Mutating a nanobody against PqqD

The target is pyrroloquinoline quinone biosynthesis protein PqqD, from Pseudomonadota: MIGPDARPMLAKGVRLREDRVRGGHNLLAPEHVLRVNASSAAILALCDGARGIDEIAEILASTYQGERERIAQDVRALLADLMARRLVET

The starting nanobody is: QVQLVESGGGLVQAGDSLRLSCAASGLVSRISQMGWFRQAPGREREFVASIEVNSGITYGTDSVKGRFAISRDNAKNTMYLQMNSLKPEDTAVYYCAAQRLFNIDDDYDYWGQGTQVTVSS

Co-folded model of the target and the binder:
Amino acid sequence: MIGPDARPMLAKGVRLREDRVRGGHNLLAPEHVLRVNASSAAILALCDGARGIDEIAEILASTYQGERERIAQDVRALLADLMARRLVET
Amino acid sequence: QVQLVESGGGLVQAGDSLRLSCAASGLVSRISQMGWFRQAPGREREFVASIEVNSGITYGTDSVKGRFAISRDNAKNTMYLQMNSLKPEDTAVYYCAAQRLFNIDDDYDYWGQGTQVTVSS
Repeated sequence: MIGPDARPMLAKGVRLREDRVRGGHNLLAPEHVLRVNASSAAILALCDGARGIDEIAEILASTYQGERERIAQDVRALLADLMARRLVET
Repeated sequence: QVQLVESGGGLVQAGDSLRLSCAASGLVSRISQMGWFRQAPGREREFVASIEVNSGITYGTDSVKGRFAISRDNAKNTMYLQMNSLKPEDTAVYYCAAQRLFNIDDDYDYWGQGTQVTVSS
């Protein structure tokens, strides 16, 4: 469960790299590689330990055609999944 | 829910051109990327080309580079694949596919039914 004051960031040793051949991005961890699409990578690029979920959603609402609340729900769902995989921390 | 409908396939001669279309409908605001894949008999489905909806950045596999061009009309939510200098090796069923926003895997979530392209020598 991600609290309202959470400031997510990539877990230690996890990096995000663009795949310029096929598009998308690789989320590189010591144990494995996970591919993510461009919009999920945009969320992760804002996960710097300094931004809350509402701020991330506000920034993304200016880029993607969607309501801020819906984007915030999608951000929370993605981050909850990545936290379960130990790729994101709060 | 997003529906994808391909059109423009057919039988042509080597060296000819075709333009495939893929019309997207439904919750199209939730699409982040659209792409074309193809599958020839007895072969695995392979990536051909894709386009990011927001940025317009395009990607394409080496075997079609310089011959195929992908584009999108945002107002019509329609993606195109212009196929020039067609070869018999391009014979396949071509599928339109789309990724939803904020997908965790690089999987395409929505698929069309496919359109047959046959290139005779």

The site on the target combines strands and loops around R22, R35 and N37 with helices carrying polar S39 and S40, aromatic Y64, hydrophobic I43, I71, L78 and L82, and acidic D74 and D81. Numbering runs sequentially along each chain, without an antibody scheme.

Every structure and every change in binding here is computed, not measured. Each step mutates the nanobody and is compared with the parent sequence, the best design up to that point.

1. What does E52→M do in CDR2? Prediction: the effect is neutral, and the parent sequence stays. Glutamate only grazes target A38, whereas methionine rests against it, and binder F102 gains contact with target L60. The added packing brings no evident benefit.

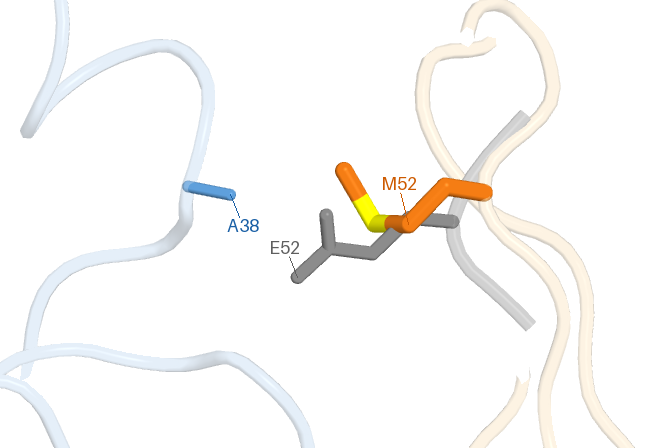
E52→M beside target A38, with the old side chain in gray, the new one in orange and the target in blue. Here and below, any dashes link polar atoms that lie close in one sampled model; a bond that most other predictions lack is treated as absent in the text.

2. Does S29→A, in CDR1, make a difference? Prediction: binding is about as likely as before, so serine stays. Serine has no stable partner, and alanine merely brushes target Q65, which suggests that the hydroxyl contributes little.

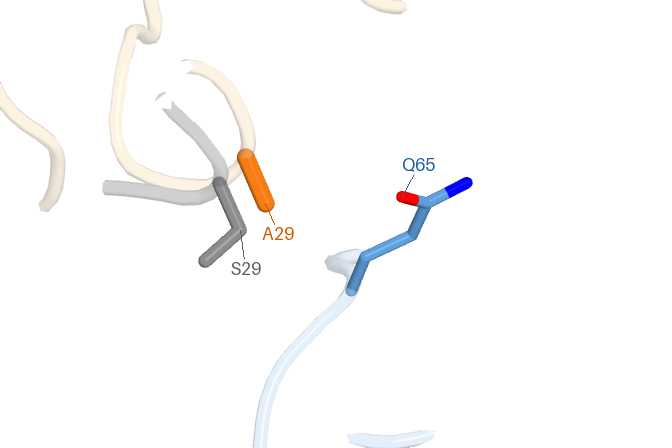
S29→A near target Q65.

3. How does Q99→H fare in CDR3? Prediction: essentially nothing changes, and the mutation is set aside. Both side chains skim target N37, so one polar, largely uncharged residue seems able to replace another.

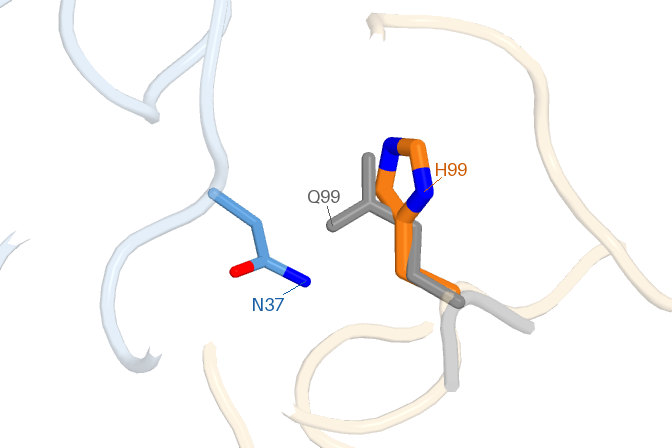
Q99→H next to target N37.

4. What if E52→F puts an aromatic ring in CDR2? Prediction: the nanobody is less likely to bind, by the model. Glutamate lies at the edge of target A38, but the variant cannot be placed reliably. Since flexible methionine is tolerated, the rigid ring may be too awkward to fit.

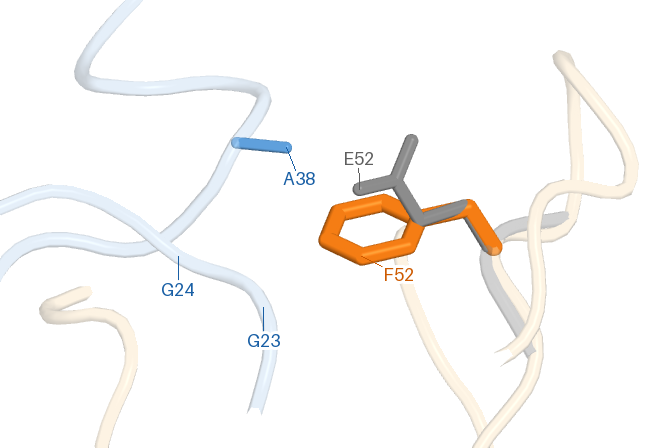
E52→F overlaid on the parent's pose, with target G23, G24 and A38.

5. What follows from F102→S in CDR3? Prediction: the effect is negative. Phenylalanine nestles among target S39, I43, I71 and D74, while its backbone hydrogen-bonds to S39 and S40. No dependable structure emerges with serine, which is probably too small and polar for this partly hydrophobic pocket.

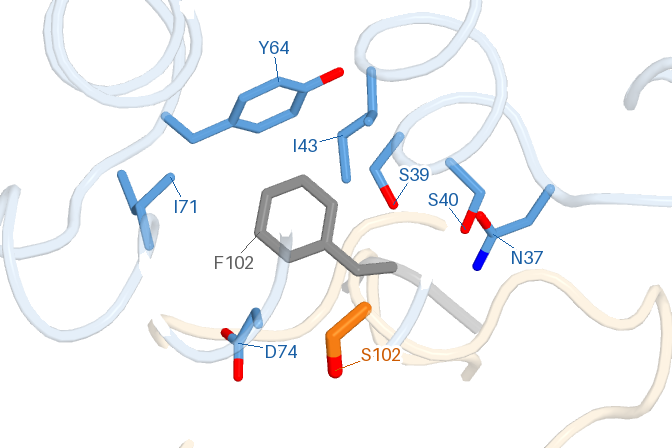
F102→S overlaid on the parent's pose, among target S39, S40, I43, I71 and D74.

6. And I104→H, further along CDR3? Prediction: the variant is level with the parent sequence, which is retained. Isoleucine lies against target L34, L78, D81 and L82. Histidine keeps only D81, while binder S29 gains contact with target Q65. The contacts do not explain why losing so much hydrophobic packing is tolerated.

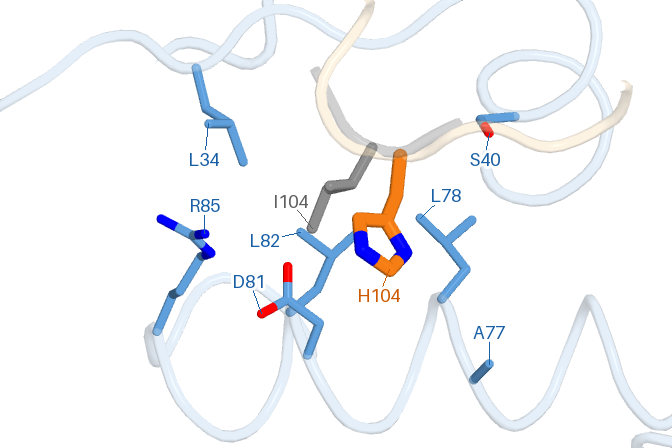
I104→H among target L34, L78, D81 and L82.

7. What happens when L101→G removes a CDR3 side chain? Prediction: binding becomes less likely. Leucine leans on the ring of target Y64, and with glycine the binding geometry is uncertain. Both the lost hydrophobic surface and a looser backbone could contribute.

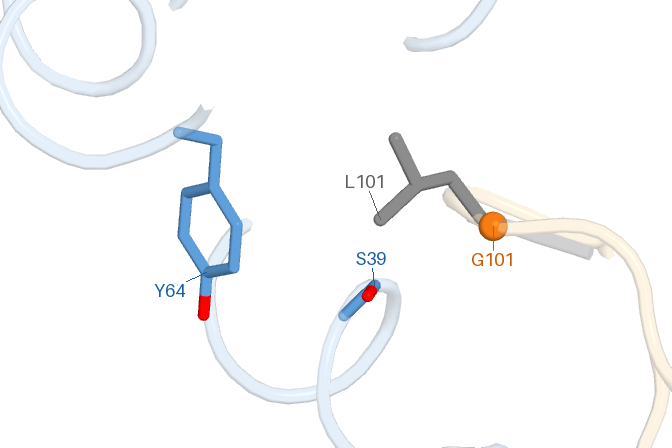
L101→G with target S39 and Y64.

8. How does CDR3 respond to Q99→R? Prediction: the effect is strongly negative. Glutamine lightly touches target N37, whereas the arginine variant finds no convincing fit. Given that histidine is tolerated, arginine's length or its full positive charge may be responsible, with target R22 and R35 nearby.

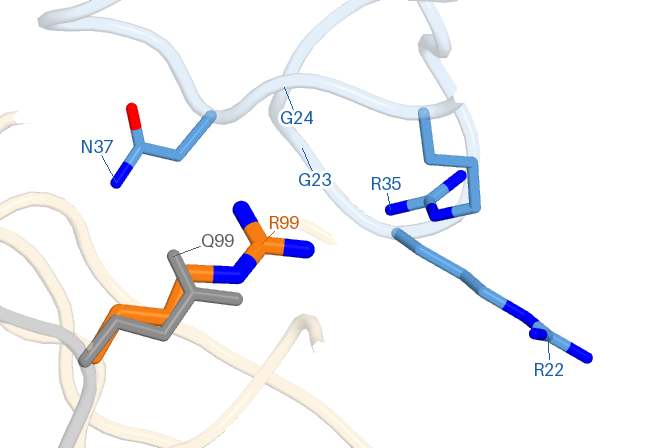
Q99→R with target R22, R35 and N37.

9. What comes of S29→K + S32→D, both in CDR1? Prediction: the nanobody is far more likely to bind, by the model, and this becomes the parent sequence. Binder S29 has no regular partner, and K29 only grazes target Q65. Where binder S32 brushes target N37 and S39, aspartate settles against N37 and A38 and hydrogen-bonds to the backbone and side chain of S39. A carboxylate suits such donors, making D32 the likelier contributor, though the mutations are not tested separately. CDR3 contacts also shift: binder N103 gains a backbone pairing with target N37, binder F102 loses its bond to target S40, and binder I104 trades target L82 for V36.

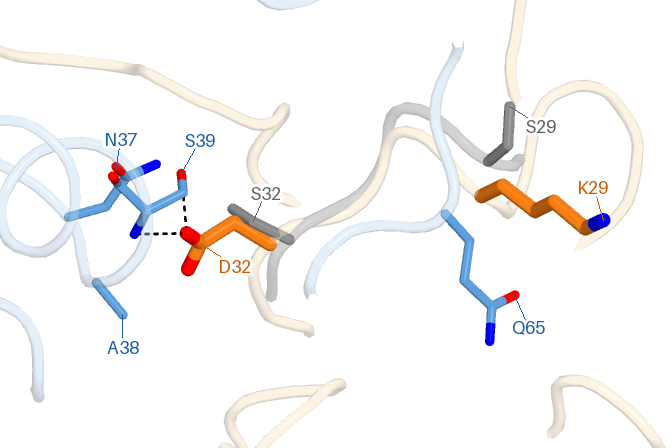
S29→K + S32→D with target N37, A38, S39 and Q65.

10. Does D105→G matter in CDR3? Prediction: the effect is positive, and glycine is carried forward. Either residue pairs backbone to backbone with target R35. Elsewhere, binder D32 gains a hydrogen bond to the backbone of target A38, binder Q99 closes on target N37, and binder I104 leaves target V36. Glycine's flexibility may let the loop sit more comfortably.

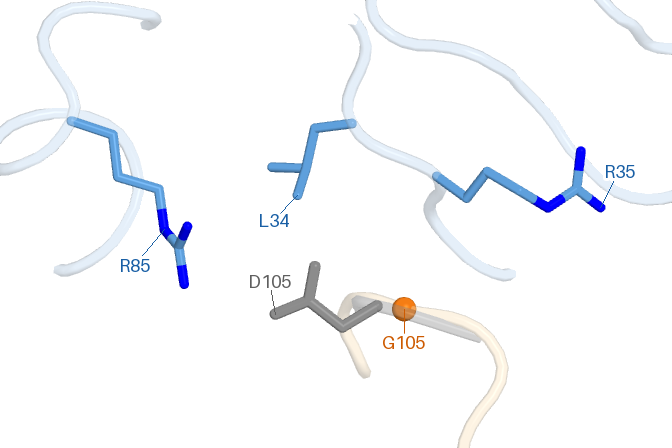
D105→G near target L34, R35 and R85.

11. What about D32→E + Y59→D, spanning CDR1 and CDR2? Prediction: binding is much less likely. Glutamate preserves aspartate's hydrogen bonds and also bonds to target N37. At binder position 59, tyrosine's packing against target R22 and G23 disappears. That loss is a plausible cause, but strain from the longer glutamate cannot be excluded.

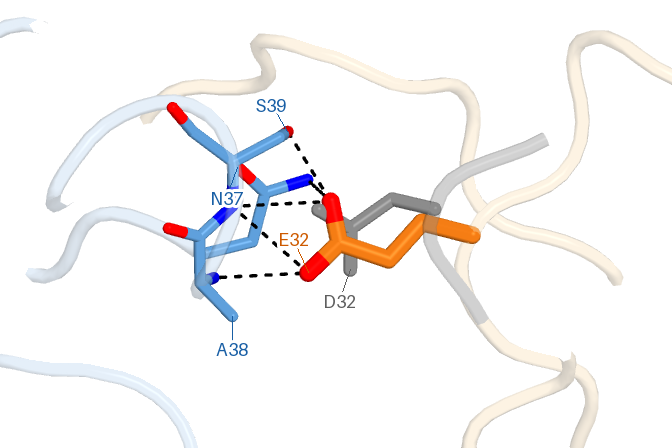
D32→E with target N37, A38 and S39.

12. In the same loops, where does D32→G + N54→L lead? Prediction: the effect is large and negative. Leucine keeps asparagine's contact with target Y64 and adds T63. Glycine, however, gives up the hydrogen bonds to target A38 and S39, and binder R30 loses a salt bridge to target D74. These polar losses probably outweigh the extra packing, although leucine's own effect is unknown.

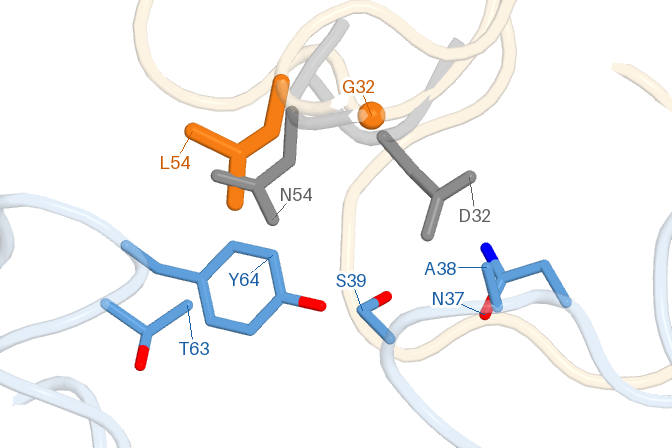
D32→G + N54→L with target N37, A38, S39, T63 and Y64.

13. What does N103→K do in the middle of CDR3? Prediction: the model finds binding more likely, and lysine joins the parent sequence. Both residues use their backbone to hydrogen-bond with target N37 and S40. The new packing comes from neighbours, as binder L101 reaches target S39 and binder F102 reaches target Y64. Lysine shows no salt bridge, so its benefit may be indirect.

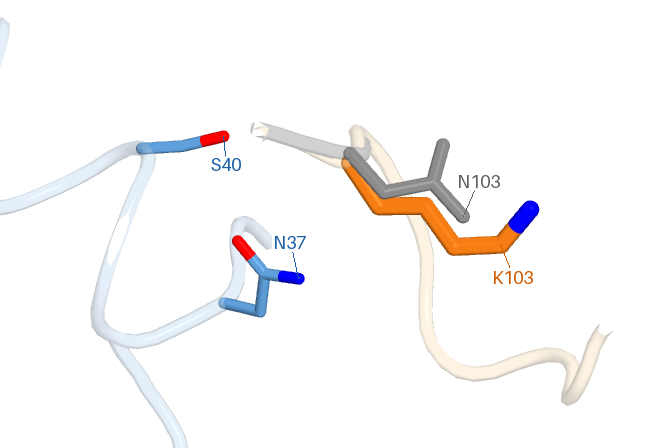
N103→K beside target N37 and S40.

14. How do the adjacent mutations F102→G + K103→T fare? Prediction: the variant is far less likely to bind. Backbone hydrogen bonds survive at both positions, but the ring's packing against target S39, I43, Y64, I71 and D74 vanishes, and contacts around binder D32 and Q99 shift. An emptied pocket would agree with step 5, though losing lysine may also count.

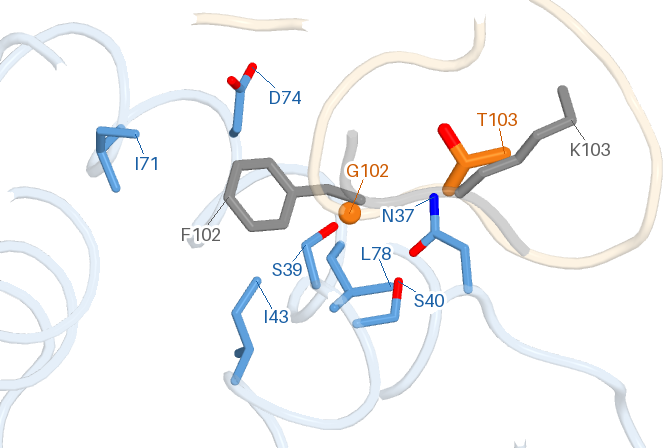
F102→G + K103→T with target N37, S39, S40, I43, I71 and D74.

15. What if I104→W brings a larger side chain into CDR3? Prediction: the effect is negative. Tryptophan retains contact with target L34, L78 and D81, exchanges L82 for R85, and adds a hydrogen bond to D81. Because the smaller histidine is tolerated in an earlier parent sequence, bulk seems a likelier problem than the lost leucine contact.

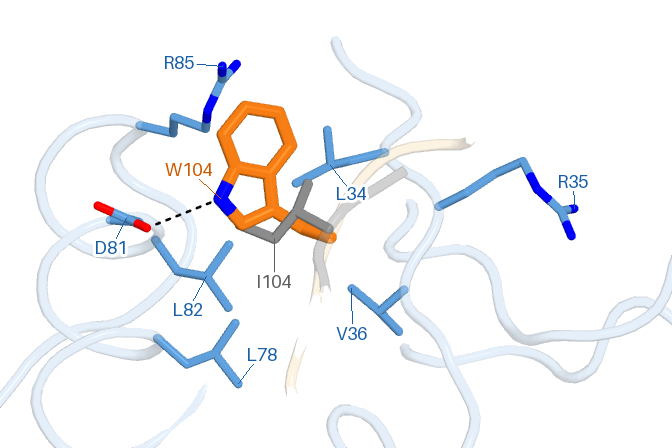
I104→W among target L34, L78, D81, L82 and R85.

16. What results from Y59→R + D106→E, in CDR2 and CDR3? Prediction: there is no appreciable change, so neither is kept. Arginine stays against target G23 and replaces tyrosine's packing on target R22 with a hydrogen bond to its backbone, but brings positive charge near target R35. Glutamate keeps aspartate's salt bridge to target R35 and adds another to R22, while binder F102 loses target Y64. Gains and costs may cancel.

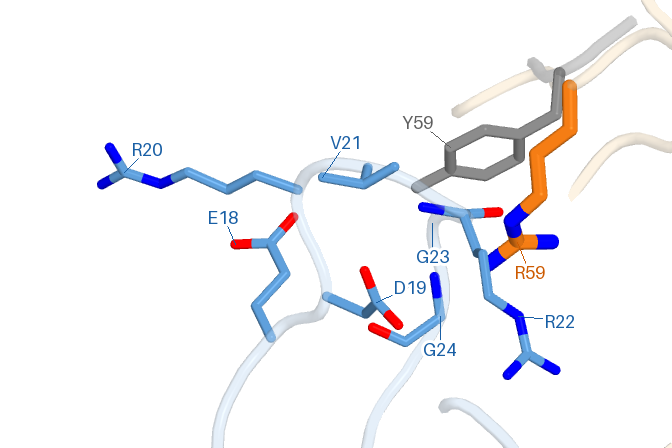
Y59→R near target R20, V21, R22 and G23.

17. How does G105→T affect CDR3? Prediction: the design is less likely to bind, by the model. The backbone pairing with target R35 persists and binder I104 regains target V36, but binder R30 and F102 lose their packing against target R70 and Y64, respectively. Glycine outperforms both threonine and aspartate, suggesting that backbone freedom matters here.

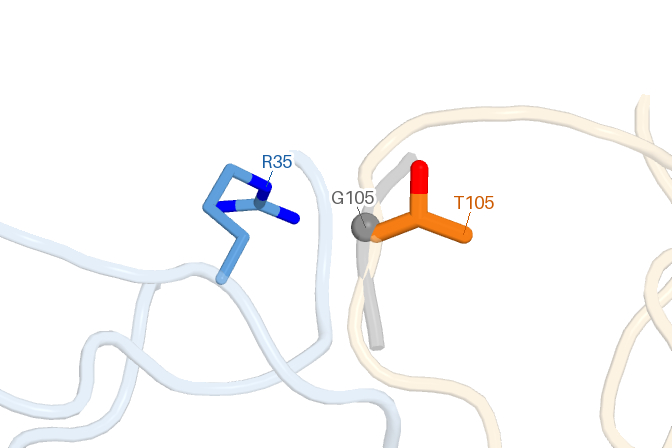
G105→T beside target R35.

18. And D32→G + D106→V, in CDR1 and CDR3? Prediction: the effect is negative. Glycine again forfeits the hydrogen bonds to target A38 and S39, and the salt bridge from binder R30 to target D74 breaks. Valine still touches target R35 but cannot pair with its charge as aspartate does. Either mutation could be responsible, and new packing by binder F47 on target R22 and binder K103 on target N37 apparently does not compensate.

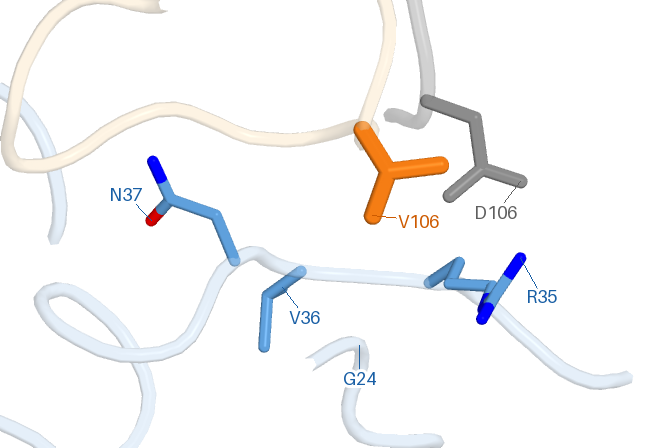
D106→V with target G24, R35, V36 and N37.

The best design comes from step 13 and carries S29→K + S32→D + N103→K + D105→G. By the model, it is far more likely to bind than the starting nanobody, and its interface is predicted with confidence.

Its sequence is: QVQLVESGGGLVQAGDSLRLSCAASGLVKRIDQMGWFRQAPGREREFVASIEVNSGITYGTDSVKGRFAISRDNAKNTMYLQMNSLKPEDTAVYYCAAQRLFKIGDDYDYWGQGTQVTVSS

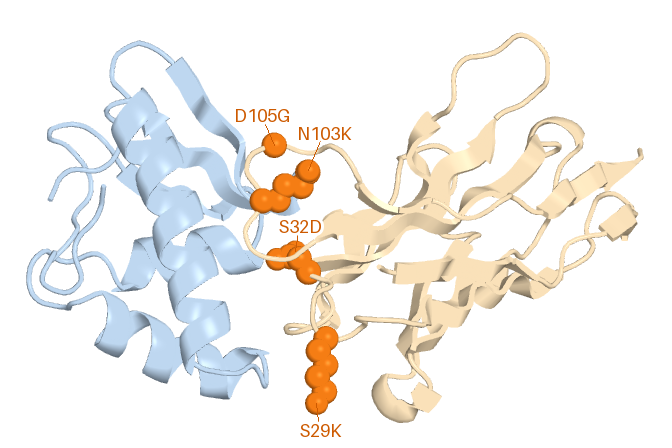
The whole final complex, with the target in pale blue, the binder in pale orange and the side chains that differ from the start as orange spheres.

What, then, does this target want from a binder? The predictions favor a CDR3 whose backbone hydrogen-bonds to target R35, N37, S39 and S40 while its side chains cover the neighbouring hydrophobic surface. In the binder, that means leucine at 101, phenylalanine at 102, lysine at 103, a medium-sized residue such as isoleucine at 104, and glycine at 105. With less certainty, since the evidence comes from paired mutations, they favor aspartate at 32 (introduced along with K29) facing target A38 and S39, an acid at 106 facing target R35, and a side chain at 59 long enough to reach target R22 and G23.

The predictions disfavor shrinking binder L101 or F102, as well as phenylalanine at 52, arginine at 99, tryptophan at 104, threonine at 105 and every tested combination that replaces D32.